Mutating a nanobody against a bacterial cyclophilin-like protein

Target, a bacterial cyclophilin-like domain-containing protein: MKLTIGETVLTAALADNSSAKALEAKLKDGPITIQMEDYARMEKVGNLPFRLPTNDQSITTQAGDLILYLGRSFVIYYAPNSWRFTKLGHIEGVTAQELKKILGRGDVTVTLSQD

Starting nanobody, numbered sequentially along the chain: QVQLQESGGGLVQAGGSLRLSCAASGRTSSIKAMGWFRQAPGKEREFVTAIFLIYGDTNYADSVKGRFTISRDNAKNTAYLQMNSLKPEDTAVYYCAGASRRPSSDSEYYDYWGQGTQVTVSS

Folding the sequences together gives this model.
């Protein structure tokens, strides 16, 4: 899966679960653009235009983790946080510092697409 | 503007129980999550538990799992912390916290804070 943020294109590896497979299936219908807000200087959060099945587990996030919360919230973590989450995937090839810079301060628009 | 007021702290013997309350007032519609943090003398403030008010989603610090229970009464804008099987290590000032969005184990997520209530567990 690709994430487009401004002029930057990042690649994420999808998790091996029904939630990530359902997201991948939705991306076959075209790109998904999400208006995301900054929360607590740790994450960007926005809503998917649909609900996905959940696979919640106790997770401590890492920078680059893609999270589904309560079946509809799409979350990009750039800091650690511990809660019950569904992991959708992980952004490859960036450090926490690089990811934070790419995401920027405040709100961000992210487009999800097929590889 | 939101105010949080803790109550129910006090002195209790080890093995005993206490129930803390946190009443929210003001623009309470802006509060979506409530939680409890604690700070012992000379230590960092640590997460105890929190709840997403509308959905009831909760989490607990490992040190309190099975002994503490968070609950809420949304009609009263109040969160509760039932503390059972108390240990001397639970001695701390307990702070209520409120967030405008989903809860977290990290204090940076919380916009509103109470003044704290002392809990002292003697052996």
């Amino acid at each position: 899966m690709k994430l487009t943020i401004g002029e930057t294109v990042l690649t994420a590896a999808l998790a091996d679960n029904s939630s990530a497979k359902a997201l991948e299936a939705k991306l076959k219908d075209g790109p998904i653009t999400i208006q995301m807000e900054d929360y607590a200087r740790m994450e960007k959060v926005g809503n998917l235009p649909f609900r996905l099945p959940t696979n919640d587990q106790s997770i401590t996030t890492q920078a680059g983790d893609l999270i589904l919360y309560l079946g509809r919230s799409f979350v990009i973590y750039y800091a650690p946080n511990s809660w019950r989450f569904t992991k959708l995937g992980h952004i490859e090839g960036v450090t926490a510092q690089e990811l934070k810079k790419i995401l920027g301060r405040g709100d961000v628009t992210v487009t999800l697409s097929q590889d | 503007q939101v105010q949080l007021q803790e109550s129910g702290g006090g002195l209790v013997q080890a093995g005993g129980s206490l129930r803390l309350s946190c009443a929210a007032s003001g623009r309470t519609s802006s509060i979506k999550a409530m939680g409890w943090f604690r700070q012992a003398p000379g230590k960092e403030r640590e997460f105890v538990t929190a709840i997403f008010l509308i959905y009831g989603d909760t989490n607990y610090a490992d040190s309190v799992k099975g002994r503490f229970t968070i609950s809420r009464d949304n009609a009263k804008n109040t969160a509760y912390l039932q503390m059972n099987s108390l240990k001397p290590e639970d001695t701390a000032v307990y702070y209520c916290a409120g967030a405008s969005r989903r809860p977290s184990s990290d204090s940076e997520y919380y916009d509103y804070w109470g003044q704290g209530t002392q809990v002292t567990v003697s052996s």

All structures and binding effects here are computed rather than measured, and only experiments could confirm them.

1. The first mutant combines D57N in CDR2 with E108G and Y109R in CDR3. Binder D57 hydrogen-bonds to target Y69 and W83, E108 grazes target A40, and Y109 lies against target Y39, A40, M42, E43 and N81. The set is predicted to be damaging. No reliable pose emerges, and no single mutation can be blamed.

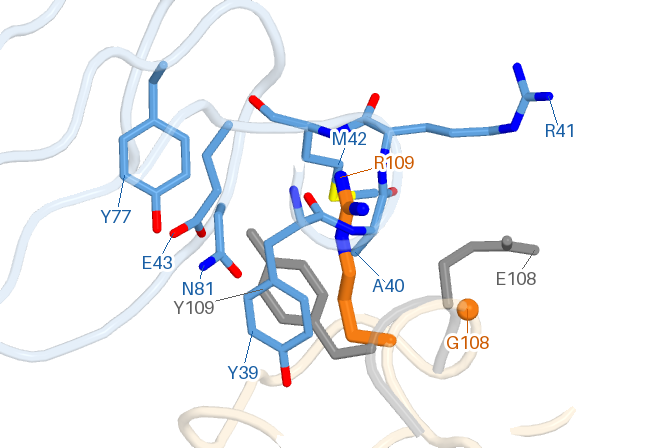
Y109R and E108G near target Y39, M42 and E43, with old side chains gray, new ones orange and target residues blue. Each close-up shows one of several predicted models, with close polar atoms joined by dashes; a bond that most other predictions lack is treated as absent in the text.

2. N59W enlarges a CDR2 residue that rests on target W83. The modelled interaction gets weaker. The mutant cannot be placed with confidence; perhaps a second indole does not fit here.

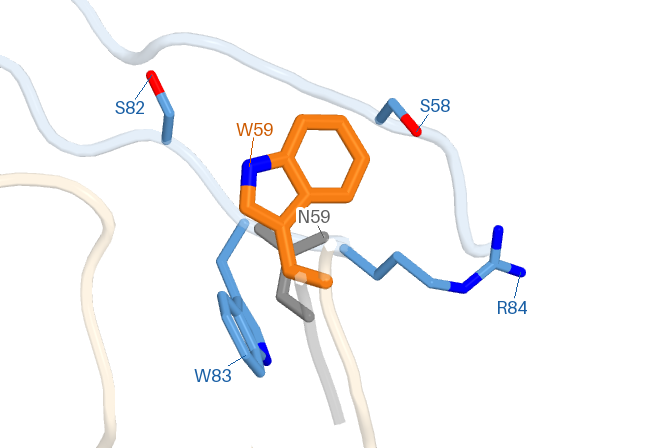
N59W beside target S82, W83 and R84.

3. D57A removes the binder carboxylate that hydrogen-bonds to target Y69 and W83. This is predicted to be damaging. The pose is uncertain, but alanine's side chain cannot accept those bonds, which probably explains the loss.

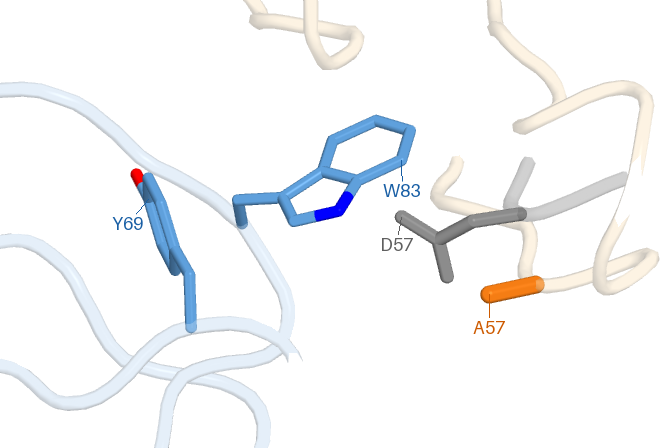
D57A with target Y69 and W83.

4. R101Q, S104E and S105N change CDR3 together. Binder R101 touches target Y39 and salt-bridges to E37, while S104 and S105 hydrogen-bond to target N81 and the S82 backbone, respectively. The modelled interaction weakens. Without a dependable pose, the cause stays unresolved.

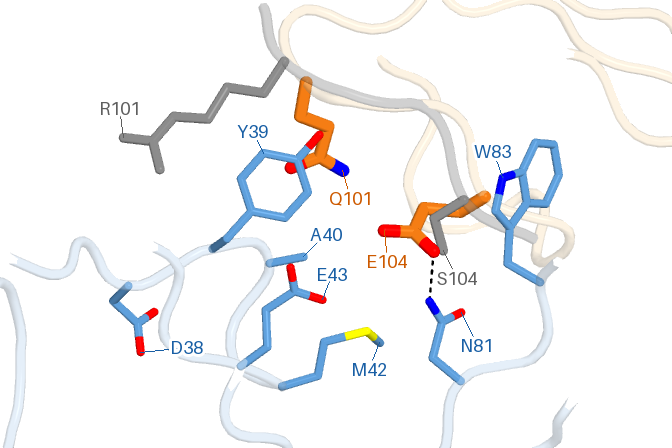
R101Q and S104E near target Y39, E43 and N81.

5. S100R replaces a CDR3 serine with no lasting target contact. It is predicted to be advantageous and becomes the incumbent. The arginine has no steady partner either, so the contacts offer no direct explanation. Nearby, binder R101 gains packing on target A40 and R102 on target E43, while binder S105 loses its bond to the target S82 backbone.

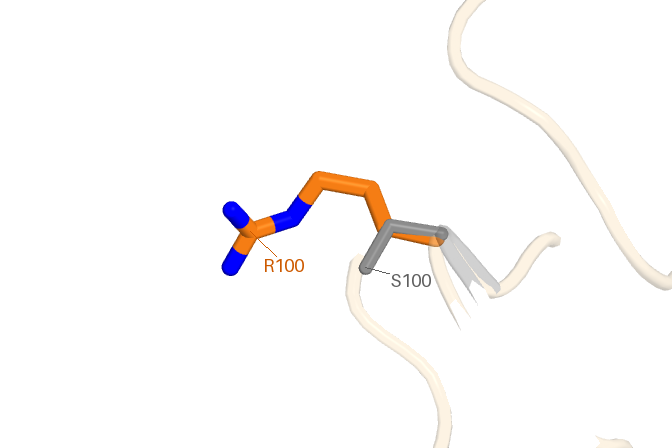
S100R, with no target residue near enough to draw.

6. Y109I replaces a binder tyrosine that now touches target M42 and N81 and hydrogen-bonds to the P80 backbone. The modelled interaction gets weaker. No trustworthy pose results; a short, branched side chain may cover this patch less well than a ring.

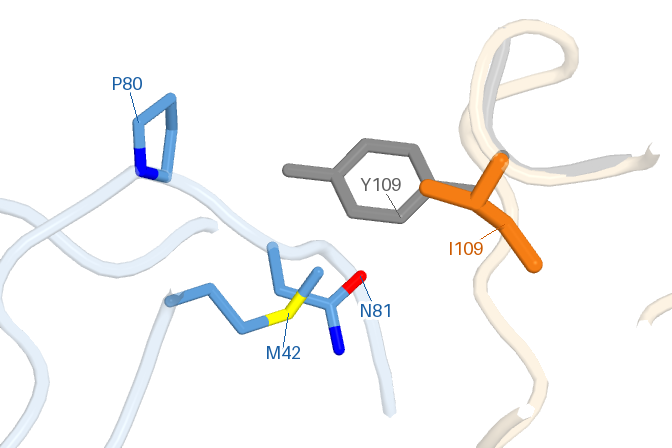
Y109I near target M42, P80 and N81.

7. T58S trims a methyl from a CDR2 residue that only brushes target W83 and R84. The mutation is predicted to be damaging. Its pose is unreliable, and such faint contacts do not explain the loss.

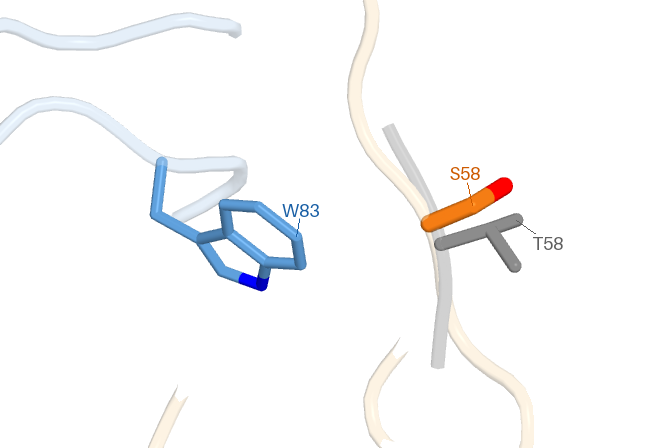
T58S beside target W83.

8. D57I, N59L and Y109L put aliphatic side chains at three binder positions. D57 touches target Y69, L70 and W83, N59 touches target W83 and R84, and Y109 touches target M42, P80 and N81. The modelled interaction gets much weaker, with no convincing pose. Lost hydrogen bonding may contribute, though the mutations cannot be separated.

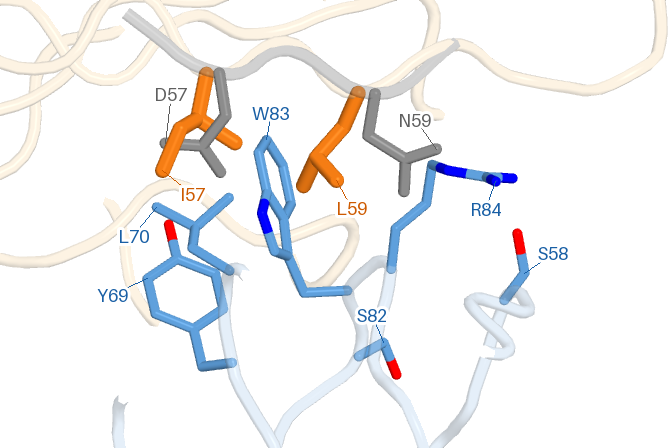
D57I and N59L near target Y69, L70, W83 and R84.

9. R102L removes a CDR3 arginine that salt-bridges to target E43, bonds through its backbone to Y39 and lies against Y69. This is predicted to be strongly advantageous, giving a new incumbent. Leucine nestles among target Y39, E43, V45, Y69, V75 and F85, with a backbone hydrogen bond to E43. Filling this largely hydrophobic pocket apparently outweighs the salt bridge. Binder K32 also gains contacts with target E37 and Y39, and binder F47 with target W83.

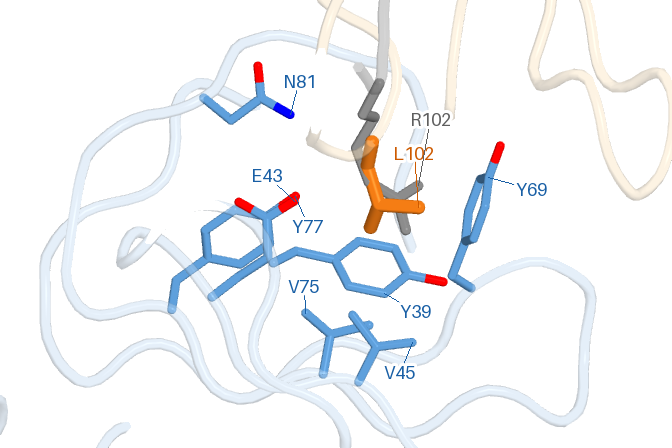
R102L among target Y39, E43, V45, Y69 and V75.

10. R101L changes the neighbouring binder arginine, which now touches target M42 and N81, salt-bridges to E43 and bonds to the P80 backbone. The modelled interaction becomes far weaker. Leucine contacts target Y39 and V45 instead. Binder L102 already uses both, so the leucines may compete for one pocket.

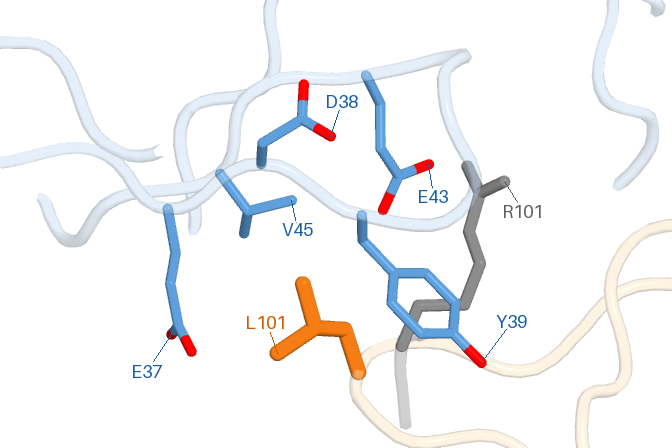
R101L near target Y39, E43 and V45.

11. S105E, D106L and Y109W come together in CDR3. Binder S105 hydrogen-bonds to the target S82 backbone, D106 has no stable contact, and Y109 touches target M42 and P80. The modelled interaction gets stronger, and all three are kept. E105 retains the backbone-to-backbone bond and leans on target S82 and W83, L106 covers target N81 and S82, and W109 spans target M42, Y77, P80 and N81. Broader packing probably helps, but the credit cannot be divided.

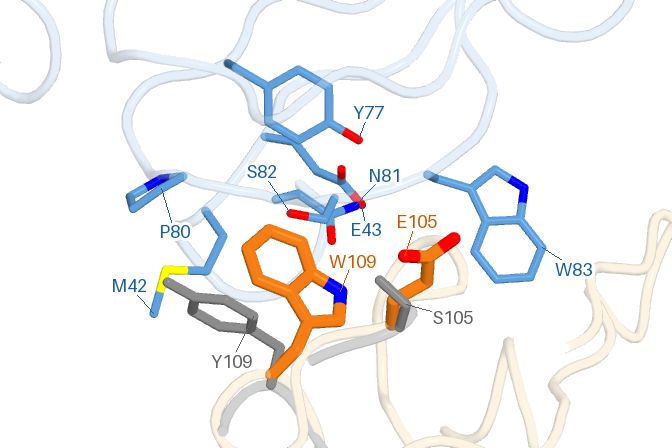
Y109W and S105E with target M42, Y77, P80, N81, S82 and W83.

12. R101G deletes a binder side chain now resting on target Y39, A40 and M42. It is predicted to be tolerated, with essentially no change, and the incumbent stays. Glycine only skims target Y39, A40 and E43. The arginine seems dispensable here, suggesting that leucine's earlier problem was what it added.

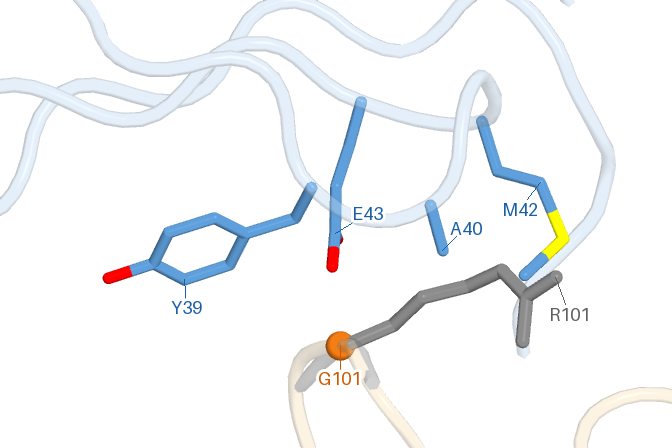
R101G near target Y39, A40, M42 and E43.

13. The next mutant carries R101L, P103G and S104N. Binder R101 rests on target Y39, A40 and M42, P103 lies against target W83, and both the P103 backbone and S104 hydrogen-bond to target N81. The set is predicted to be severely damaging and yields no credible pose. R101L was costly alone, and losing proline may also loosen the loop.

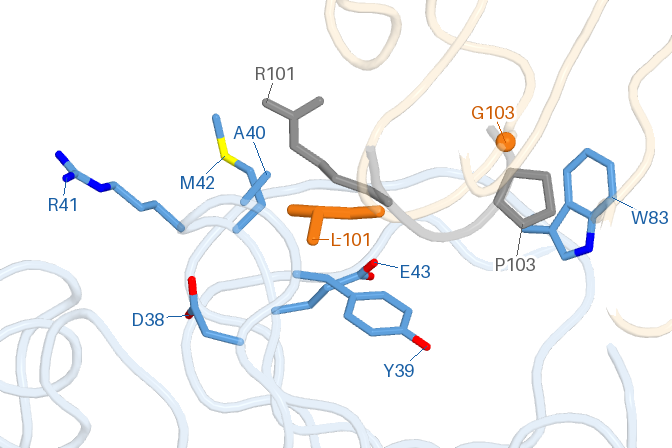
R101L and P103G near target Y39, M42, E43 and W83.

14. E105G strips away a binder side chain lying against target S82 and W83. The modelled interaction weakens sharply. The backbone bond to target S82 survives, so lost packing or extra loop flexibility is the likely cause.

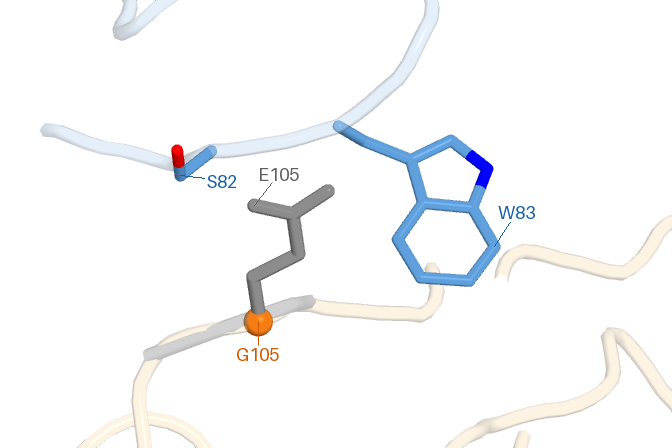
E105G beside target S82 and W83.

15. L102P, L106N and W109Y alter the binder's pocket leucine, the leucine on target N81 and S82, and the tryptophan on target M42, Y77, P80 and N81. Together they are predicted to be highly damaging. P102 keeps only target Y39 and Y69, N106 makes glancing contact, and Y109 loses target Y77 and P80 while bonding to E43. Packing shrinks at each site, so any could contribute.

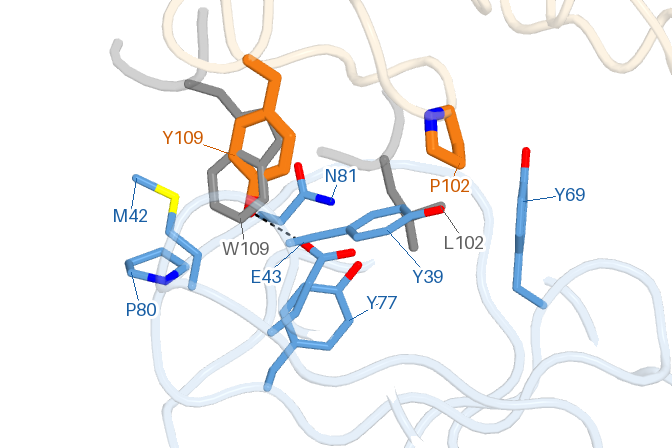
W109Y and L102P with target Y39, M42, E43, Y69 and Y77.

16. I54K in CDR2 joins A99L and R101G in CDR3. Binder I54 and A99 lack steady contacts, while R101 rests on target Y39, A40 and M42. The modelled interaction gets stronger, making this the incumbent. K54 has no regular partner, and L99 and G101 touch the target only lightly. Binder R100 gains a backbone-to-backbone bond with target A40, despite sitting near the like-charged R41, and binder W109 trades target Y77 for A79. The loop may sit better; since R101G alone was neutral, the gain probably needs at least one other mutation.

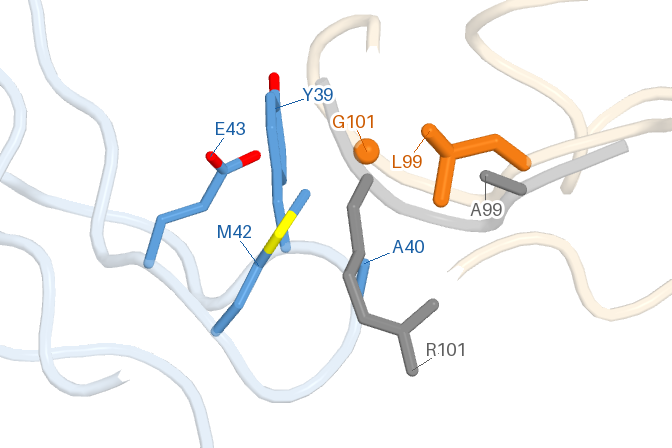
R101G and A99L near target Y39, A40, M42 and E43.

17. L102P alone replaces the binder leucine that contacts target Y39, E43, V45, Y69 and V75. The modelled interaction gets much weaker. Proline touches only target Y39, and the backbone bonds to target E43, A40 and N81 disappear. It likely underfills the pocket and distorts the loop, and it has no backbone NH to donate.

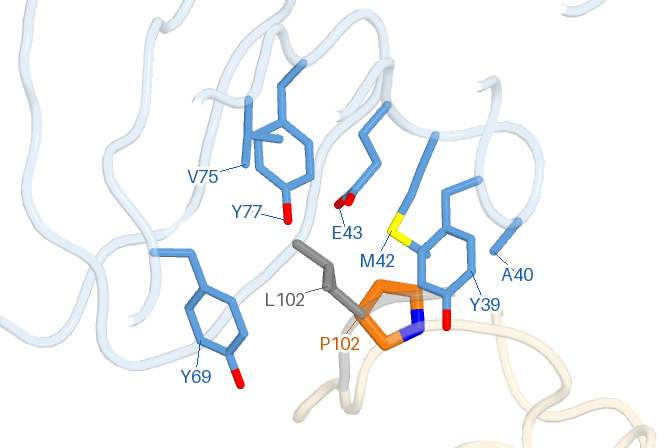
L102P with target Y39, E43, Y69 and V75.

18. D57I replaces the binder aspartate that hydrogen-bonds to target Y69 and W83 and touches L70. It is predicted to be damaging. Isoleucine keeps only target L70, and binder R100 loses its bond to target A40. As with alanine, the missing hydrogen-bond acceptor is the likely reason.

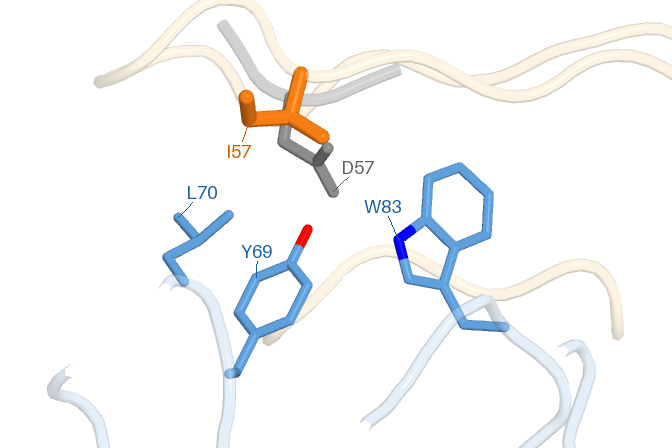
D57I with target Y69, L70 and W83.

The best design is mutant 16, carrying I54K, A99L, S100R, R101G, R102L, S105E, D106L and Y109W. Its interface is confidently modelled, and it is predicted to bind far better than the start.

Final sequence: QVQLQESGGGLVQAGGSLRLSCAASGRTSSIKAMGWFRQAPGKEREFVTAIFLKYGDTNYADSVKGRFTISRDNAKNTAYLQMNSLKPEDTAVYYCAGLRGLPSELSEWYDYWGQGTQVTVSS

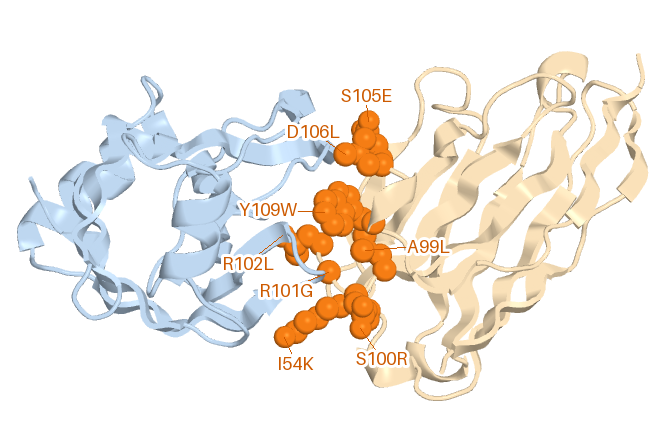
The final complex, target pale blue and binder pale orange, with side chains that differ from the start as orange spheres.

Against this target, the predictions most clearly favor an aliphatic side chain such as leucine at binder 102, filling the pocket formed by target Y39, V45, Y69 and V75 while its backbone bonds to E43. Arginine and proline both fare much worse. At binder 101, arginine or glycine serves, but leucine is best avoided.

Along target P80 to W83, the favored CDR3 retains P103 and S104, which bond to target N81, and a side chain at 105 that can pack, rather than glycine. Leucine at 106 and tryptophan at 109 belong to the best combination, though neither was introduced alone. At binder 109, beside target M42, every non-aromatic replacement appears in a mutant predicted to be weaker.

In CDR2, the predictions favor aspartate at 57 to hydrogen-bond with target Y69 and W83, along with the original T58 and N59. Hydrophobic swaps at 57 and tryptophan at 59 are disfavored. Overall, the models reward nonpolar bulk in the pocket, with the surrounding hydrogen bonds preserved.